Client: The target is an F-box domain-containing protein from Bdelloidea.

Target sequence: MENSCIQLNDLPDEILMIIFKKLTNMAVLYSLMDVNKRLNKIVHDTAFTNRLTLYASTTDGFIVPLPDYILDRFCLHILPKIYHKVKCLNLESVSIKRILLATNYPNLTGLALYNVQDGIVLDLLTGKIFYFDSSNHRYIKGISQLELFE

Starting minibinder: MSYKSSHLSKNAKEQLKALKESPKDSPFKRIMRGLIFYVIKKADFTEEEKEKLKKIAEDINTDDKDKVEDAYFELFDIVRKYRKRKKKQ

A model of the two together, with the target as the first chain:
């Protein structure tokens, strides 16, 4: 019963990194952040924090929003701890606004938006989501790549 | 600043300032142009509004700060009118 839990804790950090890199960054962060000090140090590595895809897929390949309990943990707990490390976000239409407004992303350079509603794009154009603020670094100027997918 | 400027939110004023300071063909101006063409394609703008939006996209991507400013105010006005029309529907 305890063998798999014991085996994970016994592995060197280098082996854990290899195992975790086979998972999505979302799964690594959601499942392992704040479990213990060792795992917390590992999952804060840029390998798991730089590029985040915050949506799910159906078996048919359709992009769907994450369940609210997962989004709650990300927006209230995970993203505020790693926001300065996030460089690329891949987001779907339902949660775009909540995720982009959850925290500052001072080093965000890439943004991919899926199934984006025209209202969100109008918010981007008129500064409602992204704006330049000397005290608050949520702005489109730092983004060098923006991709819009259907 | 003109009467139009007093109607922009703080965030919109900061975005306009950044647009005026960005050179032609900067990533920021290319992104704004791309967003405008996206809504031309996907949103329910009239043909007259679409032609204005195309002109706005051209004027935003210039080094002429007055053209950028005028285009941004025109963009804001078109978006505002569009949203009012959609609320009634």
């Amino acid at each position: 019963m305890e063998n798999s839990c014991i085996q994970l804790n016994d592995l060197p950090d280098e082996i854990l990194m290899i195992i975790f890199k086979k998972l999505t960054n979302m799964a690594v962060l959601y499942s392992l952040m704040d479990v213990n000090k060792r795992l917390n140090k590992i999952v804060h590595d840029t390998a798991f924090t730089n590029r985040l895809t915050l949506y799910a897929s159906t078996t048919d390949g359709f992009i769907v929003p994450l369940p609210d309990y997962i989004l709650d943990r990300f927006c209230l707990h995970i993203l505020p701890k790693i926001y300065h490390k996030v460089k690329c976000l891949n987001l779907e239409s339902v949660s775009i606004k909540r995720i982009l407004l959850a925290t500052n992303y001072p080093n965000l350079t890439g943004l991919a938006l899926y199934n984006v509603q025209d209202g969100i794009v109008l918010d981007l154009l008129t500064g409602k989501i992204f704006y330049f603020d000397s005290s608050n670094h949520r702005y489109i100027k730092g983004i060098s790549q923006l991709e819009l997918f259907e | 600043m003109s009467y139009k400027s007093s109607h922009l939110s703080k965030n919109a004023k900061e975005q306009l300032k950044a647009l005026k300071e960005s050179p032609k063909d900067s990533p920021f101006k290319r992104i704004m142009r791309g967003l405008i063409f996206y809504v031309i394609k996907k949103a329910d703008f009239t043909e007259e509004e679409k032609e204005k939006l195309k002109k706005i996209a051209e004027d935003i991507n210039t080094d002429d700060k007055d053209k950028v400013e005028d285009a941004y105010f025109e963009l804001f006005d078109i978006v505002r009118k569009y949203r009012k029309r959609k609320k009634k529907q």

All structures and binding effects here are computed, not measured.

The first candidate is Tyr82Lys. In the binder's fourth helix, Tyr82 hydrogen-bonds to target Asp118 and rests on Leu122. Classify the variant as affinity-enhancing, affinity-reducing or neutral.

Consultant: Neutral, as predicted. Lysine loses the hydrogen bond but still lies against Leu122, so that bond seems dispensable. The starting design remains the parent, the best so far on which each candidate is built.

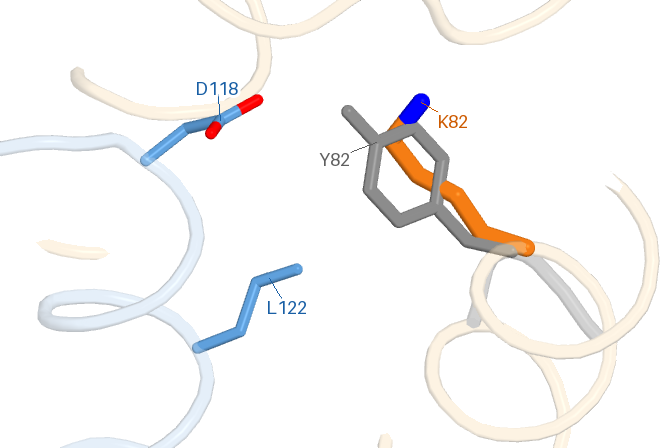
Tyr82Lys beside target Asp118 and Leu122, with the old side chain gray, the new one orange and target residues blue. Throughout, dashed lines are the polar contacts of just the one model drawn; some don't hold up in repeat predictions, and the text doesn't count them.

Client: Binder Lys41, in the second helix, has no lasting target contact. What is your best estimate: does Lys41His strengthen, weaken or preserve binding?

Consultant: Preserves it, by this estimate. Histidine doesn't engage the target either, and the parent stays.

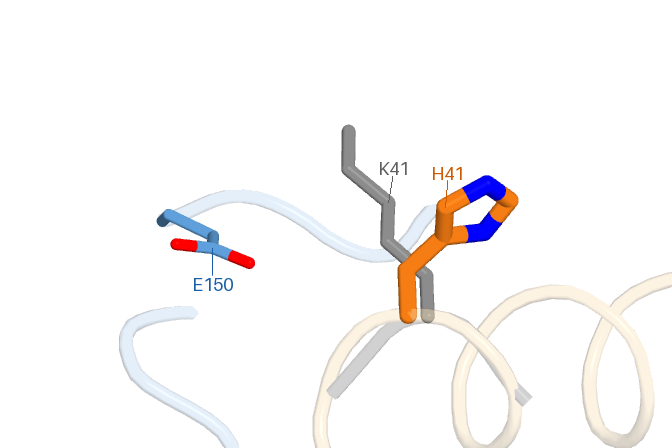
Lys41His near target Glu150.

Client: Leu35, in the second helix, nestles against target Val121, Leu124, Leu125 and Leu146. Arg83, in the fourth, hydrogen-bonds to the target's Gly119 backbone and forms a salt bridge with Asp123, close to the like-charged Lys128. Is Leu35Ile/Arg83Tyr a gain-of-affinity change?

Consultant: No, predicted affinity falls sharply, so it is dropped. Isoleucine loses Leu124. Tyrosine keeps the Gly119 bond and touches Leu122, but offers Asp123 only an uncharged hydrogen bond. A poorer hydrophobic fit, the lost salt bridge or both could be responsible.

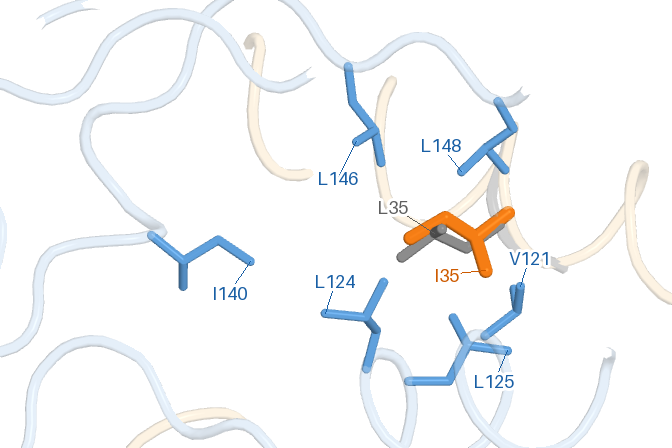
Leu35Ile among target Val121, Leu124, Leu125 and Leu146.

Client: Binder Lys42 forms a salt bridge with target Glu150, and Val79 sits on target Leu122 and Thr126. Would Lys42Glu/Val79Phe make a stronger or weaker binder?

Consultant: Weaker, in the prediction, and the parent stands. Glu42 puts a negative charge beside Glu150, which probably repels it. Phe79 adds contact with Leu125, but binder Gln15 and Arg83 each lose a hydrogen bond to the target's backbone while gaining other contacts, so the ring may also disturb the fit.

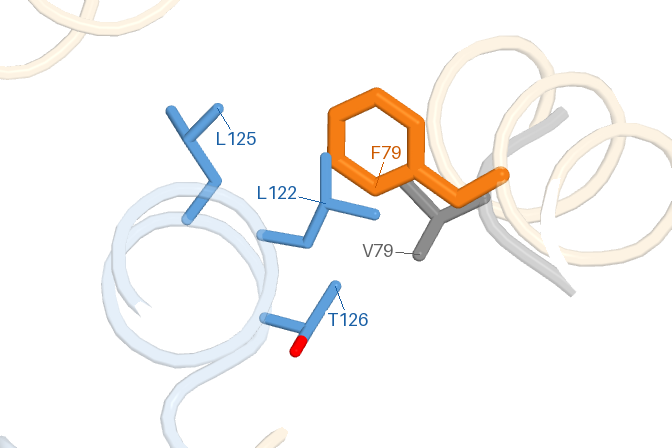
Val79Phe against target Leu122, Leu125 and Thr126.

Client: Glu14, in the first helix, leans on target Phe132, while Val79 has its Leu122 and Thr126 contacts. How would you classify Glu14Asn/Val79Tyr?

Consultant: Affinity-reducing, as modelled, and not kept. Asn14 shifts to target Tyr131. Tyr79 retains valine's contacts and adds hydrogen bonds to Asp123 and Lys128. Both candidates with a ring at 79 fare worse, hinting that the site prefers something small, though each carries a second edit.

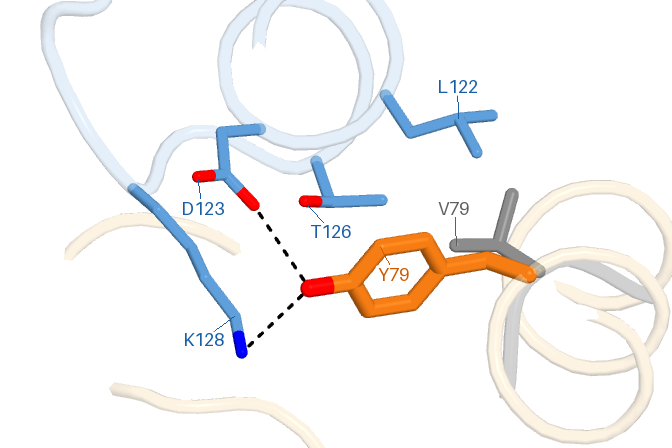
Val79Tyr with target Leu122, Asp123, Thr126 and Lys128.

Client: Tyr72, in the fourth helix, only grazes target Leu125, Thr126 and Gly127. What is your estimate for Tyr72Glu?

Consultant: Binding is preserved, by this estimate. Glutamate just brushes Leu125, and so marginal a position probably has little to lose. The parent is unchanged.

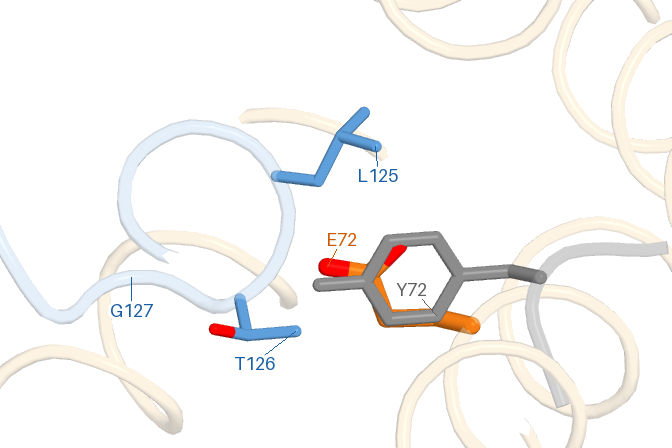
Tyr72Glu near target Leu125, Thr126 and Gly127.

Client: Does Glu14Ala, shortening the side chain that leans on target Phe132, gain affinity?

Consultant: No, predicted affinity is about the same, and the edit isn't kept. Alanine still reaches Phe132, suggesting this contact needs neither length nor charge.

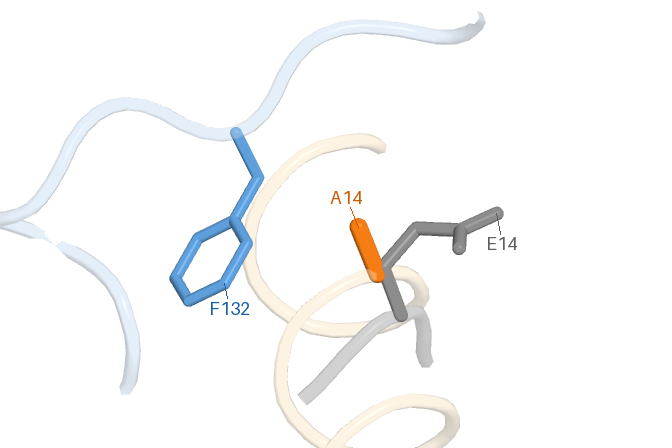
Glu14Ala beside target Phe132.

Client: Binder Lys17 has no steady partner on the target. Tyr38, in the second helix, hydrogen-bonds to the target's Val116 backbone and touches Val116, Val121 and Leu148. Is Lys17Glu/Tyr38Trp stronger or weaker?

Consultant: Stronger, as computed, and it becomes the parent. Tryptophan gives up the hydrogen bond but keeps the packing and extends it to Gln117 and Asp118. Binder Asn11 also gains a bond to the target's Phe130 backbone. Glu17 makes no steady contact, so the broader ring is the likelier cause, although the edits aren't tested apart.

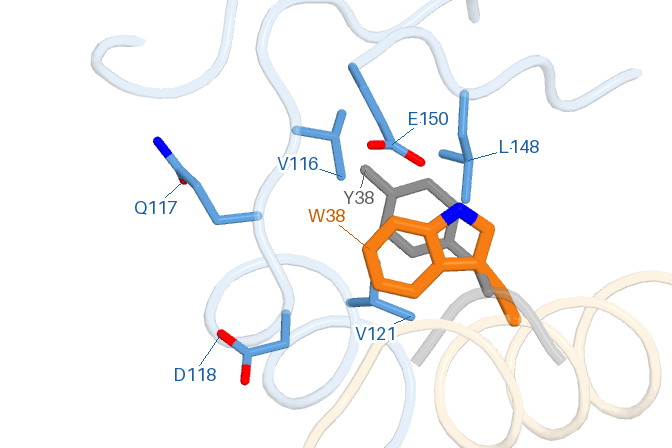
Tyr38Trp against target Val116, Gln117, Asp118, Val121 and Leu148.

Client: In this parent, Phe28 of the second helix has no persistent target contact. Classify Phe28Leu.

Consultant: Predicted neutral. Leucine reaches target Ile140, but that contact apparently adds little. Phe28 stays.

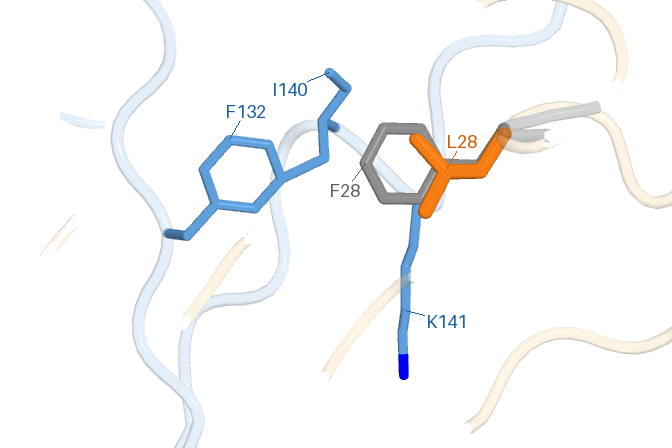
Phe28Leu near target Phe132, Ile140 and Lys141.

Client: Binder Ser9 lies in a loop without a steady target contact, and Pro27, in the second helix, touches target Ser144. Your best estimate for Ser9His/Pro27Asn?

Consultant: It strengthens binding, by this estimate, and both edits carry forward. Asn27 touches Ile143 as well as Ser144, while His9 finds no regular partner. Replacing rigid proline may let the helix settle differently, but these small contact changes don't establish a cause.

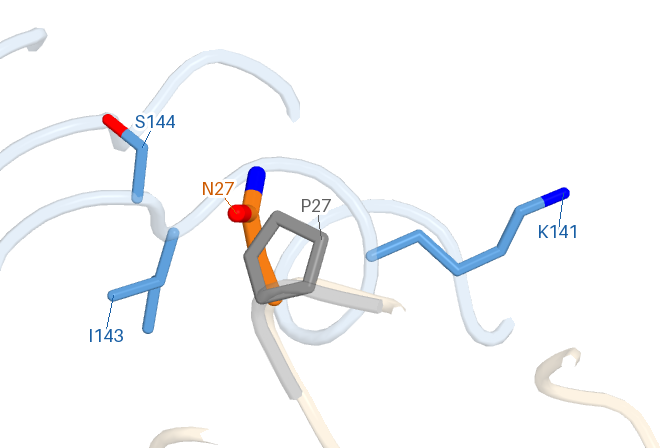
Pro27Asn near target Lys141, Ile143 and Ser144.

Client: Gln15, in the first helix, hydrogen-bonds to the target backbone at Leu124 and Leu125 and lies against Gly127 and Phe132. Is Gln15Met a gain-of-affinity substitution?

Consultant: Yes, predicted affinity improves, making this the parent. Methionine forfeits both bonds but contacts Gly127, Phe130, Phe132 and Ile140. A flexible, nonpolar side chain probably suits that hydrophobic patch better than an amide. Binder Glu14 also gains a salt bridge to target Arg138, which Glu17 now touches.

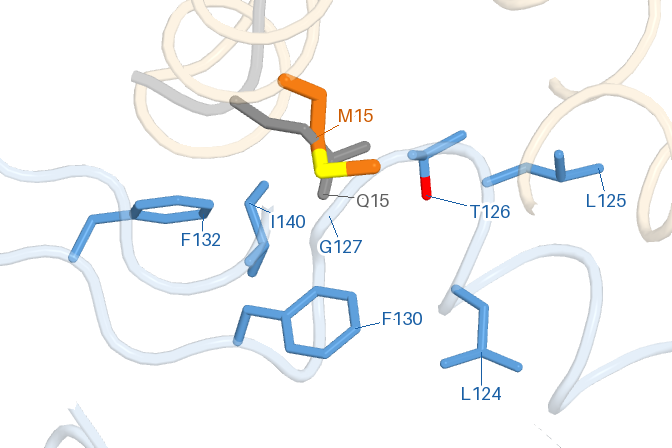
Gln15Met among target Leu124, Leu125, Gly127, Phe130, Phe132 and Ile140.

Client: With Glu17 against target Arg138, and Tyr82 on target Asp118 and Leu122, would Glu17Asp/Tyr82Leu be stronger or weaker?

Consultant: Neither; it is predicted to be comparable, so the parent holds. Asp17 forms a salt bridge with Arg138, and binder Lys86 forms one with Asp118. Leu82 loses the hydrogen bond and scarcely reaches Leu122. The changes may cancel, or each may matter little.

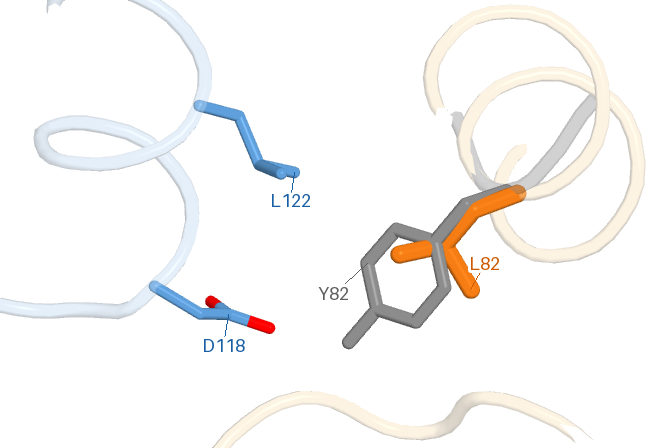
Tyr82Leu beside target Asp118 and Leu122.

Client: Phe28 now rests on target Ile140 and Lys141. Which class does Phe28Tyr fall into?

Consultant: Affinity-reducing, in the prediction, and it is set aside. Tyrosine keeps both contacts, but binder Met15 loses Phe130 and Ile140, and Glu17 loses Arg138. Since leucine is tolerated in an earlier parent, the added hydroxyl may be unsettling the neighboring packing.

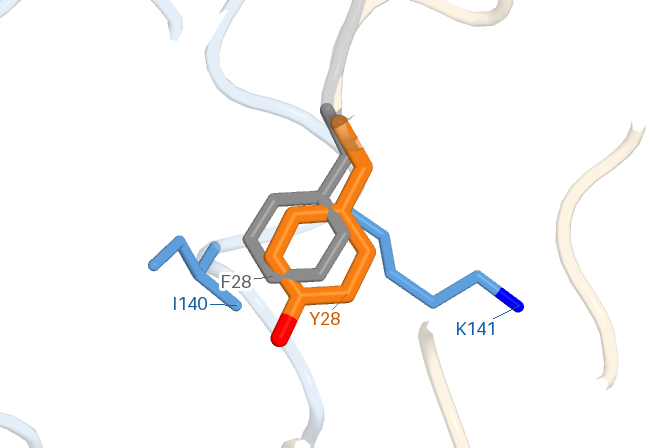
Phe28Tyr against target Ile140 and Lys141.

Client: Tyr82 contacts target Asp118 and Leu122, and Arg83 contacts Gly119, Leu122 and Asp123, near Lys128. What do you estimate for Tyr82Glu/Arg83His?

Consultant: Binding is preserved, by this estimate, with no change of parent. Glu82 stays on Leu122 but faces the like-charged Asp118, which binder Lys86 now pairs with, perhaps compensating. His83 only skims Asp123 and Lys128, so arginine's salt bridge doesn't appear essential here.

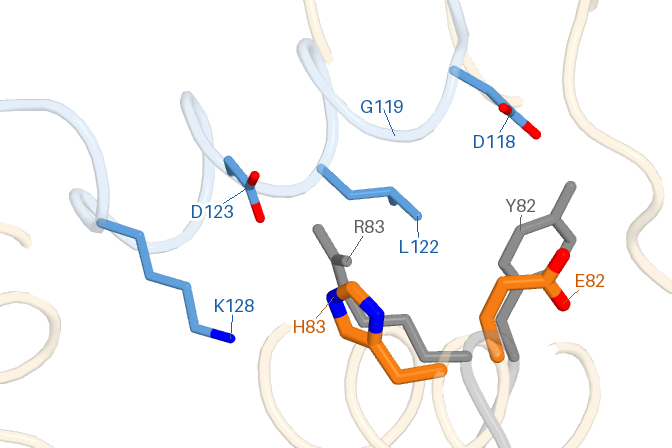
Tyr82Glu/Arg83His near target Asp118, Gly119, Leu122, Asp123 and Lys128.

Client: Lys10, in the first helix, hydrogen-bonds to the backbone of target Phe132. Does Lys10Pro gain affinity?

Consultant: No, computed affinity is essentially unchanged, and Lys10 stays. Proline makes no steady contact, so the bond seems to contribute little. Proline is also often tolerated at the start of a helix.

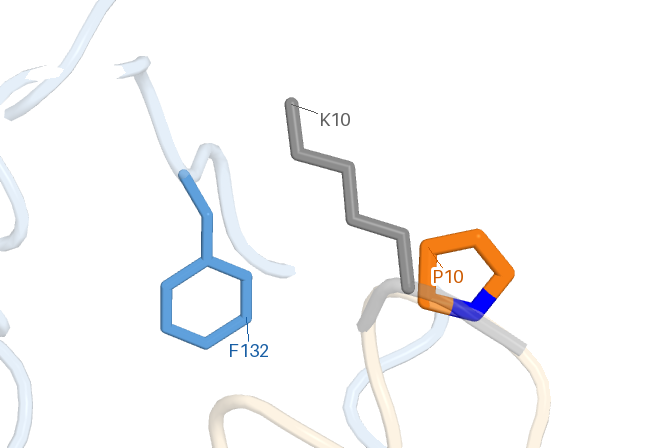
Lys10Pro near target Phe132.

Client: Leu35 still touches target Val121, Leu124, Leu125 and Leu146, and Arg83 still pairs with target Asp123. Stronger or weaker with Leu35Asn/Arg83Tyr?

Consultant: Far weaker, as predicted, so it is discarded. Polar asparagine loses Leu124 and Leu146, and Tyr83 again swaps the salt bridge for a hydrogen bond. Binder Met15 also leaves Phe130 and Phe132. Because one candidate loses that bridge without harm, I suspect position 35, but both large drops include Arg83Tyr, which could itself be costly.

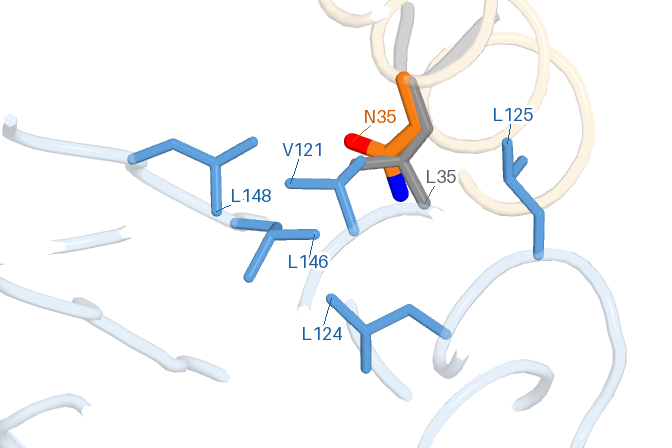
Leu35Asn among target Val121, Leu124, Leu125 and Leu146.

Client: Glu14 touches target Phe132 and pairs with Arg138, while Arg83 engages target Gly119, Leu122 and Asp123. How would you classify Glu14Asp/Arg83His?

Consultant: Affinity-reducing, as modelled, and not adopted. The shorter Asp14 keeps Phe132 but loses Arg138, and His83 retains only Leu122. Losing both salt bridges may explain it, though I can't apportion the cost. The neutral Glu14Ala result comes from a parent without the Arg138 bridge.

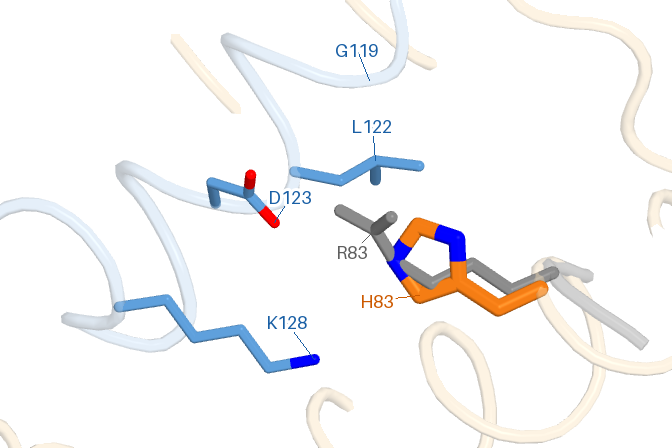
Arg83His near target Gly119, Leu122, Asp123 and Lys128.

Client: Which design is best overall?

Consultant: The one carrying Ser9His/Gln15Met/Lys17Glu/Pro27Asn/Tyr38Trp. It is predicted to bind far better than the start, with a confidently modelled interface.

Final sequence: MSYKSSHLHKNAKEMLEALKESPKDSNFKRIMRGLIFWVIKKADFTEEEKEKLKKIAEDINTDDKDKVEDAYFELFDIVRKYRKRKKKQ

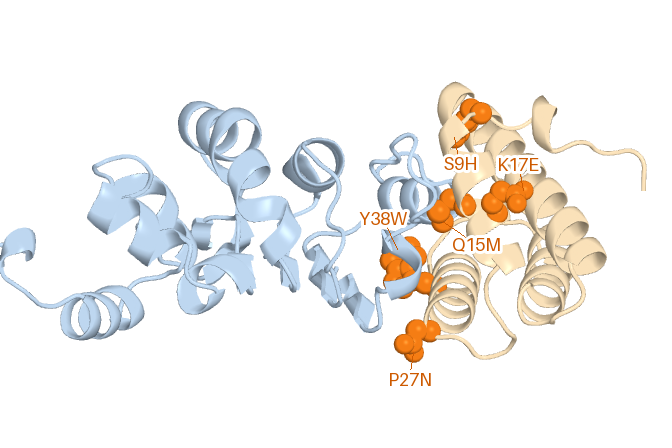
The final complex, with the target pale blue, the binder pale orange and side chains that differ from the start as orange spheres.

Client: What does this target want from a binder?

Consultant: The predictions favor well-fitted hydrophobic side chains: leucine at binder position 35 against target Val121, Leu124, Leu125 and Leu146, and methionine at 15 against Phe130, Phe132 and Ile140. They probably also favor a broad tryptophan at 38, over Val116, Val121 and Leu148, and a compact valine at 79, on Leu122 and Thr126. Of the retained edits, only Gln15Met is shown to help alone.

Around that core, they lean toward complementary charges, with binder Glu14 facing target Arg138, Lys42 facing Glu150 and Arg83 facing Asp123. Binder positions 10, 41, 72 and 82 tolerate the changes tried.

They argue against tyrosine at 28 and, on evidence from paired edits only, against isoleucine or asparagine at 35, tyrosine at 83, aromatic rings at 79, a negative charge at 42, and weakening the contacts at 14 and 83 together.